User: Which surface does this antibody Fv cover on its target, a WYL domain-containing protein from Sphingopyxis?
Target: MNIIELAVEALDRAIPLCILYEGKPKTIEVHAVGLSVKDNAPVIRGFQIDGEASRPLPCWALLRVDKIEEAGFGTPTSDAPRPGYVQGDKQMSKIIREIVL
Starting design: VH: EVQLQQSGAELVKPGASVKISCKASGYTFTDYWMNWVKQSRGKSLEWIGYIDPEDGDTNYNQRFKGKATLTVDKSSSTAYIQLNSLTSEDSAVYYCARKKRRRSEGMDYWGQGTSVTVSS VL: DIVMTQTTSSLSASLGDRVTISCRASQDIVRVLNWYQQKPDGTVKLLLYYASRLASGVPSRFSGSGSGTDYSLTISNLEPEDIATYYCQQDFTLSTTFGGGTKLEIK

In silico complex, binder last:
């Protein structure tokens, strides 16, 4: 299953996505999947709840799919949607799927 | 109710230009991109481009750059396509179709289509 | 550009039948695929998006499936109003493309 499809499934089923991103483990709650305004490459808007991050957890991140080395489903319950998610993510030129508030 | 009402059929000579209108009603015009789609007789649908009515920003299929120009009039909730330098290959039905801004959820409402015939 | 192929250009079926229309993409489109119905009078309606999700007001006898490059539309319990041409569309890239269409006739 493609990483984009896993992310959409995680979003729709409300389960966390566990990824290896640039060699760093992350557990994220997917809120949107789309294409970046910068170069139209696939990106994921996630709320990171566990793992390694450059900022204190929990935090929002826009993650590039081409930097995800591995992905799998986490524990069976996500608490998405999280406060602070802005519908219609302006950093995406095209939104494939977005969480329903 | 959402409606997209297109202007009537056009019969034009080669080398001419034509401008087709698409008047929107029943929704907030600036919340949706307006797409244009070409269908030649007996052939598939071909995407021409879209325009964002909020700011007039456009995105064109490479094959239609220079052929088509998309515009909007926000005050009348009307989108337009102008086709230039017409040839027989431009004879087709042209549809407008709305799509939620920046979404991949498809074109949920379509105009009735406008037939353009370029006489030889 | 991503080429969308519907190898069956037309098919004929009886009322009440179950039919399946196929669509193939030239590369992985990650289920970002829509289906449209074009009636003989030219009227176009969105049926499905994201391969399997029903658009508003579409009867549940329409369903979609597939992933990667291979997708299908299934119509169960065929009704007279289903006389139409069915188009798939990939919407994964900014330059969206349509399949060639499959014309459905009812005997």
């Amino acid at each position: 299953m493609n990483i984009i499809e896993l992310a959409v499934e995680a979003l729709d089923r409300a389960i966390p996505l566990c990824i290896l991103y640039e060699g760093k483990p992350k557990t994220i709650e997917v809120h949107a999947v789309g294409l970046s305004v910068k170069d139209n490459a696939p990106v994921i808007r996630g709320f990171q709840i566990d793992g390694e991050a450059s900022r204190p957890l929990p935090c929002w991140a826009l993650l590039r799919v081409d930097k995800i080395e591995e992905a799998g489903f986490g524990t069976p319950t996500s608490d998405a949607p999280r406060p602070g998610y802005v519908q219609g993510d302006k950093q995406m030129s095209k939104i494939i799927r977005e969480i329903v508030l | 109710e959402v409606q997209l009402q297109q202007s009537g059929a056009e019969l034009v000579k080669p080398g001419a230009s034509v401008k087709i209108s698409c008047k929107a009603s029943g929704y907030t015009f600036t919340d949706y991109w307006m797409n244009w789609v070409k269908q030649s007789r007996g052939k598939s649908l071909e995407w021409i481009g879209y325009i964002d009515p909020e700011d007039g920003d456009t995105n064109y299929n490479q094959r239609f750059k220079g052929k088509a120009t998309l515009t909007v009039d926000k005050s009348s909730s009307t989108a337009y396509i102008q086709l230039n330098s017409l040839t027989s290959e431009d004879s087709a039905v042209y549809y407008c179709a709305r799509k939620k801004r920046r979404r991949s959820e498809g074109m949920d409402y379509w105009g009735q289509g406008t037939s353009v015939t370029v006489s030889s | 550009d991503i080429v969308m192929t519907q190898t069956t250009s037309s098919l004929s079926a009886s009322l009440g039948d179950r039919v399946t229309i196929s669509c193939r993409a030239s590369q992985d489109i990650v289920r970002v695929l829509n289906w449209y119905q074009q009636k003989p009078d030219g009227t176009v309606k969105l049926l499905l998006y994201y391969a399997s999700r029903l658009a508003s007001g579409v009867p549940s006898r329409f369903s979609g499936s597939g992933s990667g490059t291979d997708y299908s539309l299934t119509i169960s319990n065929l009704e007279p109003e289903d006389i139409a041409t069915y188009y798939c569309q990939q919407d994964f890239t900014l330059s969206t493309t349509f399949g060639g269409g499959t014309k459905l006739e009812i005997k």

Expert: It covers the target's stretch from G88 to E98, a loop running into a strand, and the helix bearing I4, E5 and V8. Numbering is sequential along each chain. All structures and binding changes here are computed, with no measurement to confirm them. Each step is compared with the parent sequence, the best design so far.

User: Is binding impaired by VH S104K with VL F92W?

Expert: Yes, it is predicted to be severely impaired. In the parent sequence, VH S104 makes a backbone hydrogen bond with target I95, and VL F92 rests against target I4 and I96. The variant has no reliable pose, so its contacts are unknown. Either larger side chain might crowd the interface.

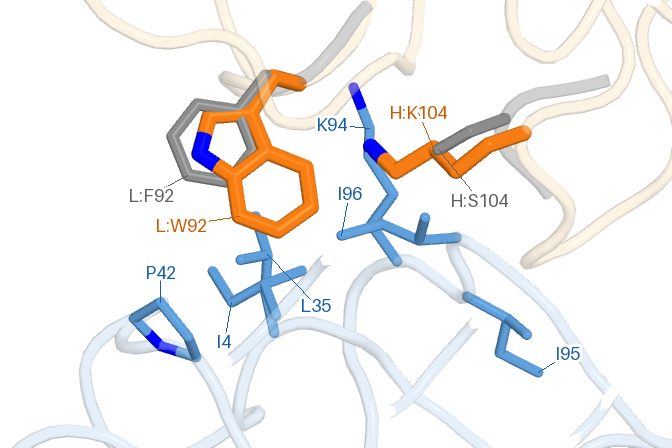
VH S104K and VL F92W overlaid on the parent pose near target I4, I95 and I96, with old side chains gray, new ones orange and target residues blue. Each close-up shows one of several predicted models, with close polar atoms joined by dashes; only those that persist from model to model count as bonds in the text.

User: Does VH S104V with VL Y50S make the binder stick better?

Expert: No, predicted binding is worse, and the variant cannot be placed with confidence. Serine may be too short to reach target V8 as VL Y50 does, or branched valine may fit poorly beside target I95.

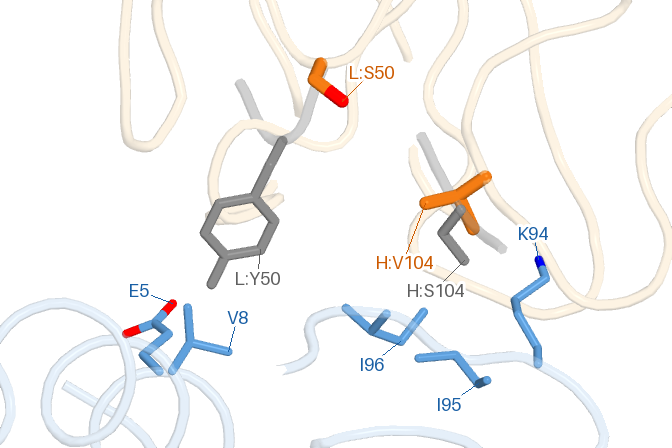
VH S104V and VL Y50S near target V8 and I95.

User: Suppose someone swaps in VH R102I and VL T93I. Is that an upgrade?

Expert: No, a large predicted downgrade, with an uncertain pose. VH R102, in CDR-H3, hydrogen-bonds to the target backbone at G88, D89 and M92, which an isoleucine side chain cannot do. That is a plausible cause, though VL T93, whose backbone bonds to target K94, changes too.

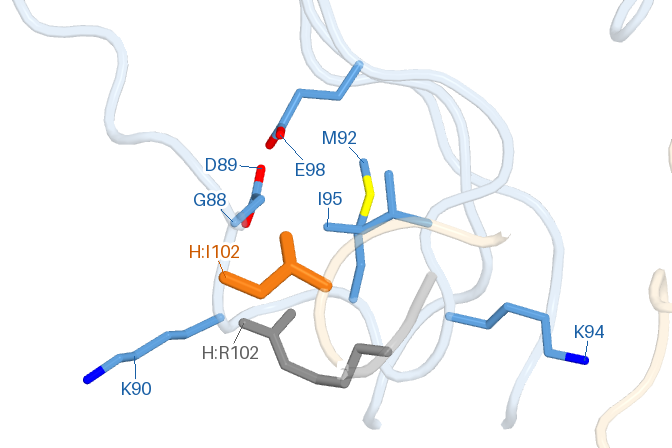
VH R102I overlaid on the parent pose near target G88, D89 and M92.

User: Is binding enhanced by VL Y49F with VL D91Y?

Expert: No, it is greatly diminished in the prediction, and no dependable pose emerges. Framework residue VL Y49 only grazes target R97, whereas VL D91 forms a salt bridge with target K94. Losing that charge pair is the likelier explanation.

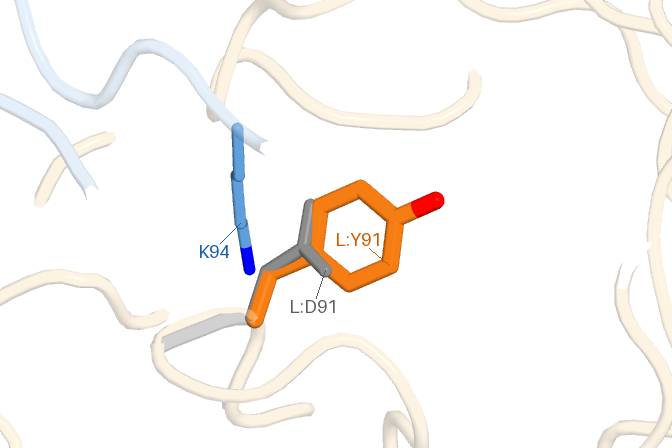
VL D91Y beside target K94.

User: Is binding impaired by VH R103Q alone?

Expert: Not at all; it is predicted to be enhanced. Glutamine still lies against target I95 and replaces arginine's salt bridge to target E98 with a hydrogen bond. VL T93 loses its backbone bond to target K94, so contacts alone don't explain the gain. Less positive charge may suit a strand carrying K94 and R97. This becomes the parent sequence.

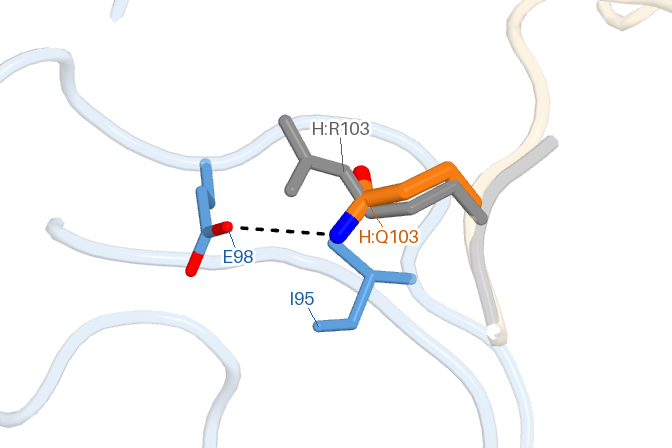
VH R103Q beside target I95 and E98.

User: Does VH S104E with VL Y50H improve binding?

Expert: No, modelled binding is far worse, with no trustworthy pose. In the current parent sequence, VH S104 also bonds to the target I95 backbone through its hydroxyl and touches I96. Glutamate may not fit there, or histidine may cover target V8 less well than tyrosine.

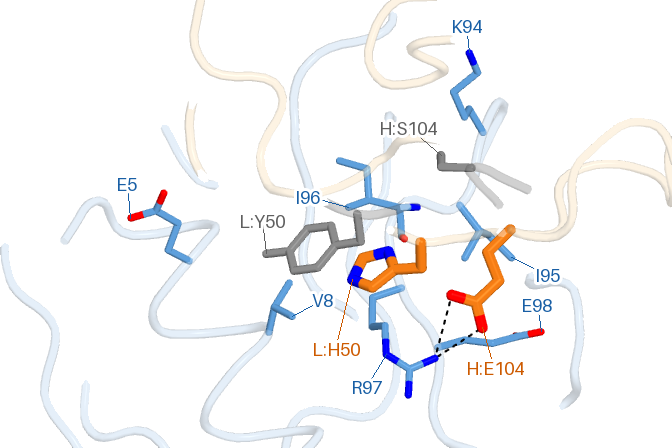
VH S104E and VL Y50H near target V8, I95 and I96.

User: Would VH S104T with VL V32N be an upgrade?

Expert: No, a steep predicted downgrade, and the pose is unresolved. Threonine keeps a hydroxyl but adds a methyl near the target strand, while asparagine puts a polar group where VL V32 meets hydrophobic target I96. Either could be responsible.

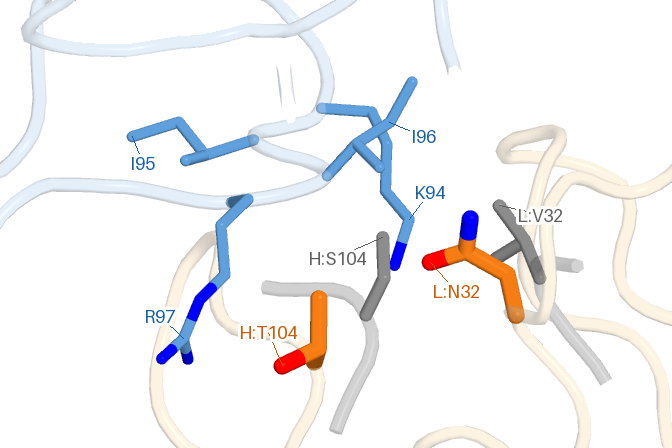
VH S104T and VL V32N near target I95 and I96.

User: Is binding enhanced by VH R102Q with VL R53T?

Expert: Yes, the prediction has it enhanced. Glutamine drops the hydrogen bond to target G88 but keeps those to the D89, M92 and I95 backbone, and now nestles against K94 and I95. VL T53 gives up a salt bridge with target D12 but no longer sets a positive charge beside R97, and VL Y50 gains contact with target I96 and R97. Reduced repulsion may help, though neither change can be credited alone. Both join the parent sequence.

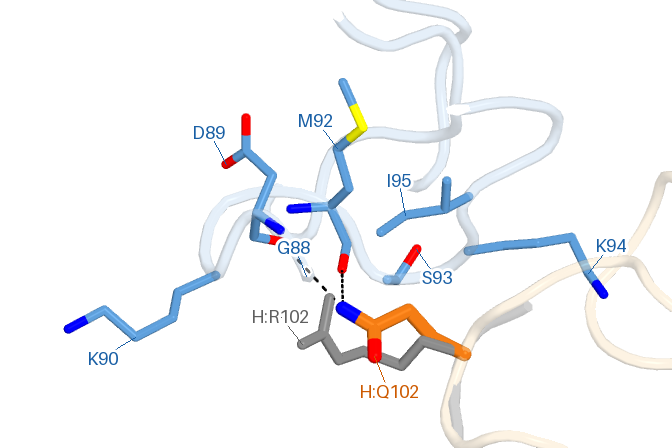
VH R102Q near target D89, M92, K94 and I95.

User: Is binding impaired by VL A51S with VL A55Q?

Expert: No, it is predicted to be preserved. Neither CDR-L2 position holds a steady contact before or after. Contacts shift around VH Q102 and VL Y50, apparently without consequence, and the parent sequence stays.

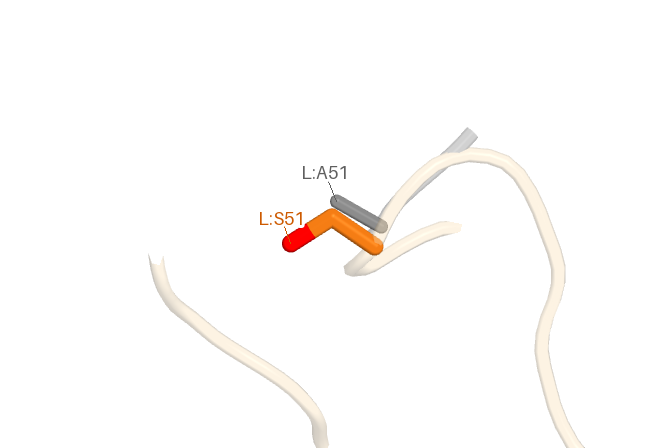
VL A51S, with no target residue close enough to draw.

User: Does VL V30F make the binder stick better?

Expert: No, computed binding is worse. Phenylalanine touches target N2 and I4, as valine does. However, VL F92 trades target I4 for L35, and VL Y50 loses target R97, suggesting that the bulky ring unsettles the surrounding packing.

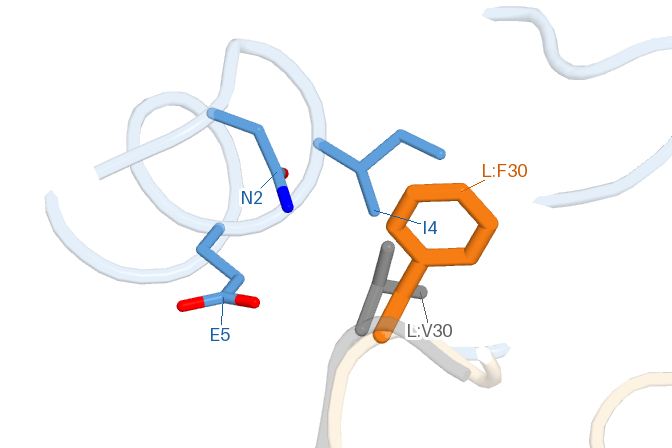
VL V30F beside target N2, I4 and E5.

User: Suppose VL I29V and VL T96L go in. Is that an upgrade?

Expert: Yes, a predicted upgrade, and both enter the parent sequence. VL position 29 has no steady target contact either way, and VL L96 gains only a glancing one with target K94. That hardly explains the result; the changes may help shape CDR-L1 or CDR-L3.

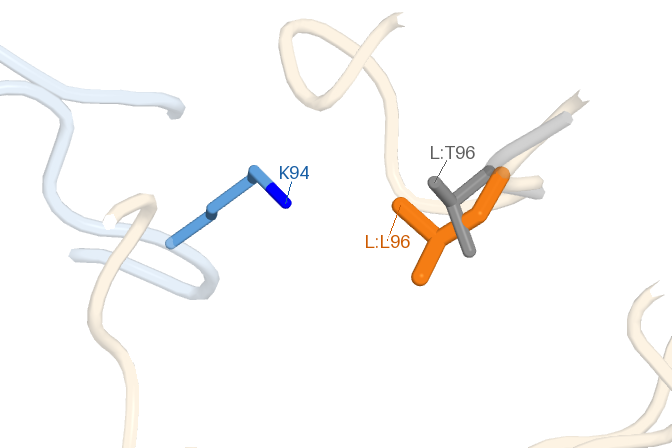
VL T96L near target K94.

User: Is binding enhanced by VH D55N with VH E105L?

Expert: No, it is essentially unaltered in the prediction. Two negative charges go, but neither position engages the target steadily, before or after. The parent sequence stands.

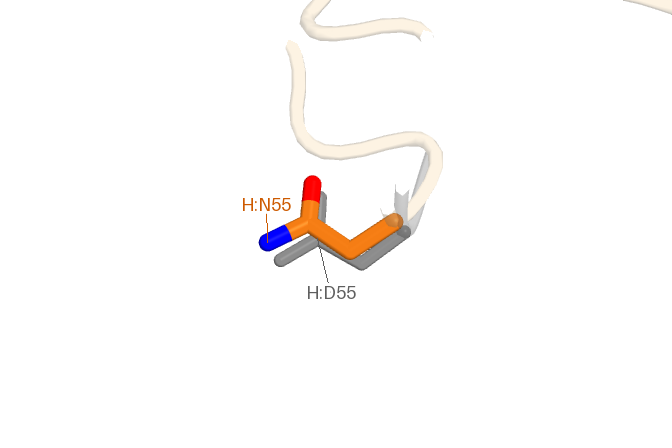
VH D55N, with no target residue within drawing range.

User: Is binding impaired by VL A55Q with VL S95D?

Expert: No, it is expected to be preserved. Old and new side chains alike lack lasting target contacts, so the added negative charge seems to find no partner. Neither change is kept.

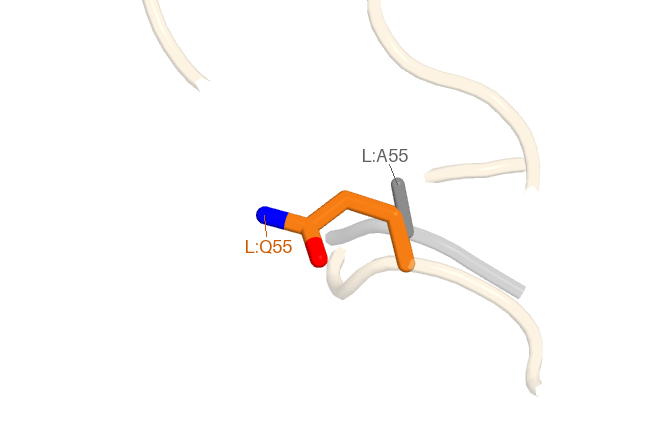
VL A55Q, with no target residue near enough to show.

User: Does VL R31H with VL T93W improve binding?

Expert: No, predicted binding is far worse. Histidine only brushes target E5, which arginine lies against. Tryptophan keeps the backbone bond to target K94, present again in this parent sequence, but VL V30 loses target N2 and VL L94 loses target S93. The shorter histidine or the bulkier tryptophan could be loosening the fit.

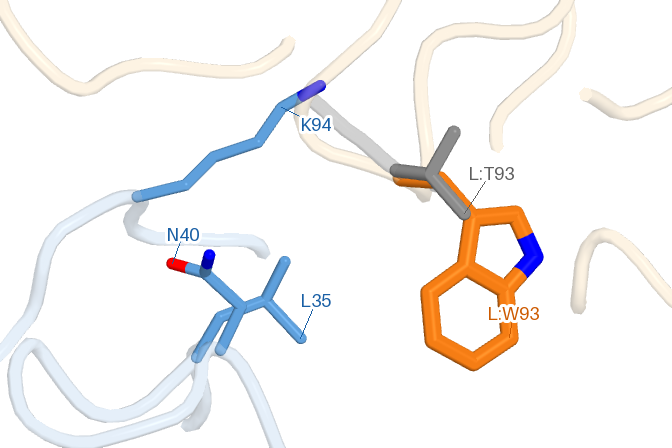
VL T93W near target L35, N40 and K94.

User: Would VH E105L with VL A55Q be an upgrade?

Expert: No, more of a wash in the prediction. Neither position makes or gains a steady target contact, and the parent sequence is retained.

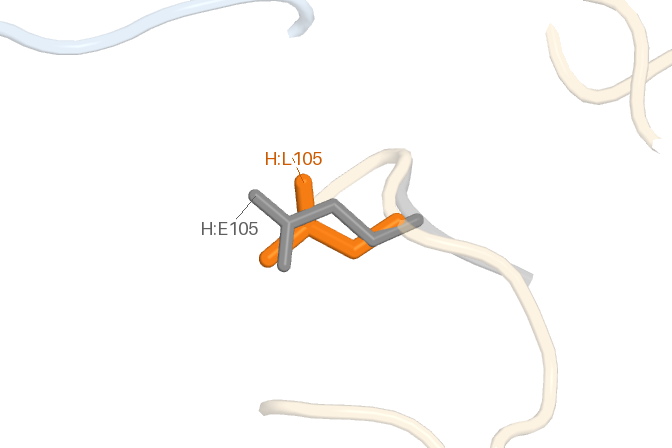
VH E105L, with no target residue close enough to draw.

User: Which design is best overall, and what does this target want?

Expert: The best carries VH R102Q and R103Q with VL I29V, R53T and T96L. It is predicted to bind far better than the start, with a confidently modelled interface.
Final design: VH: EVQLQQSGAELVKPGASVKISCKASGYTFTDYWMNWVKQSRGKSLEWIGYIDPEDGDTNYNQRFKGKATLTVDKSSSTAYIQLNSLTSEDSAVYYCARKKRQQSEGMDYWGQGTSVTVSS VL: DIVMTQTTSSLSASLGDRVTISCRASQDVVRVLNWYQQKPDGTVKLLLYYASTLASGVPSRFSGSGSGTDYSLTISNLEPEDIATYYCQQDFTLSLTFGGGTKLEIK

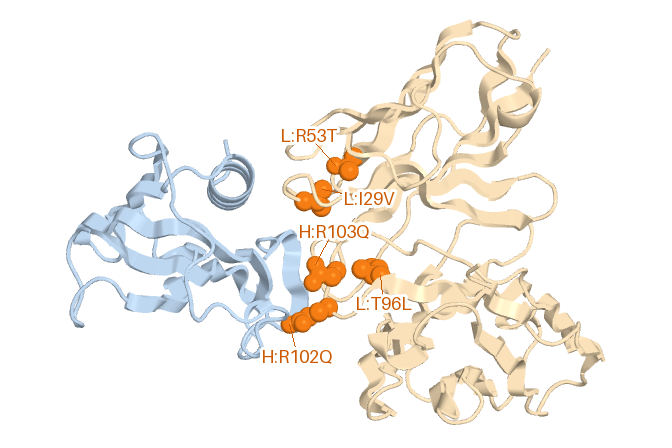
The final complex, with the target pale blue, the binder pale orange and side chains that differ from the start as orange spheres.

The predictions favor neutral hydrogen-bonding side chains along the target's loop and strand: VH Q102 for the D89 and M92 backbone, and VH Q103 for E98. They favor keeping small VH S104 against target I95, although every replacement tried comes paired with another change. Target K94 is met by acidic VL D91, and the hydrophobic patch of I4, V8 and I96 by VL V30, V32, Y50 and F92. VL R31 stays against target E5, and VL L96 sits near K94.

They argue against bulk at VL 30 and, less directly, against surplus positive charge near target K94 and R97, isoleucine at VH 102, losing the VL 91 carboxylate, and large residues at VL 92 or 93. The changes tried at VH 55 and 105 and VL 51, 55 and 95 offer no predicted gain.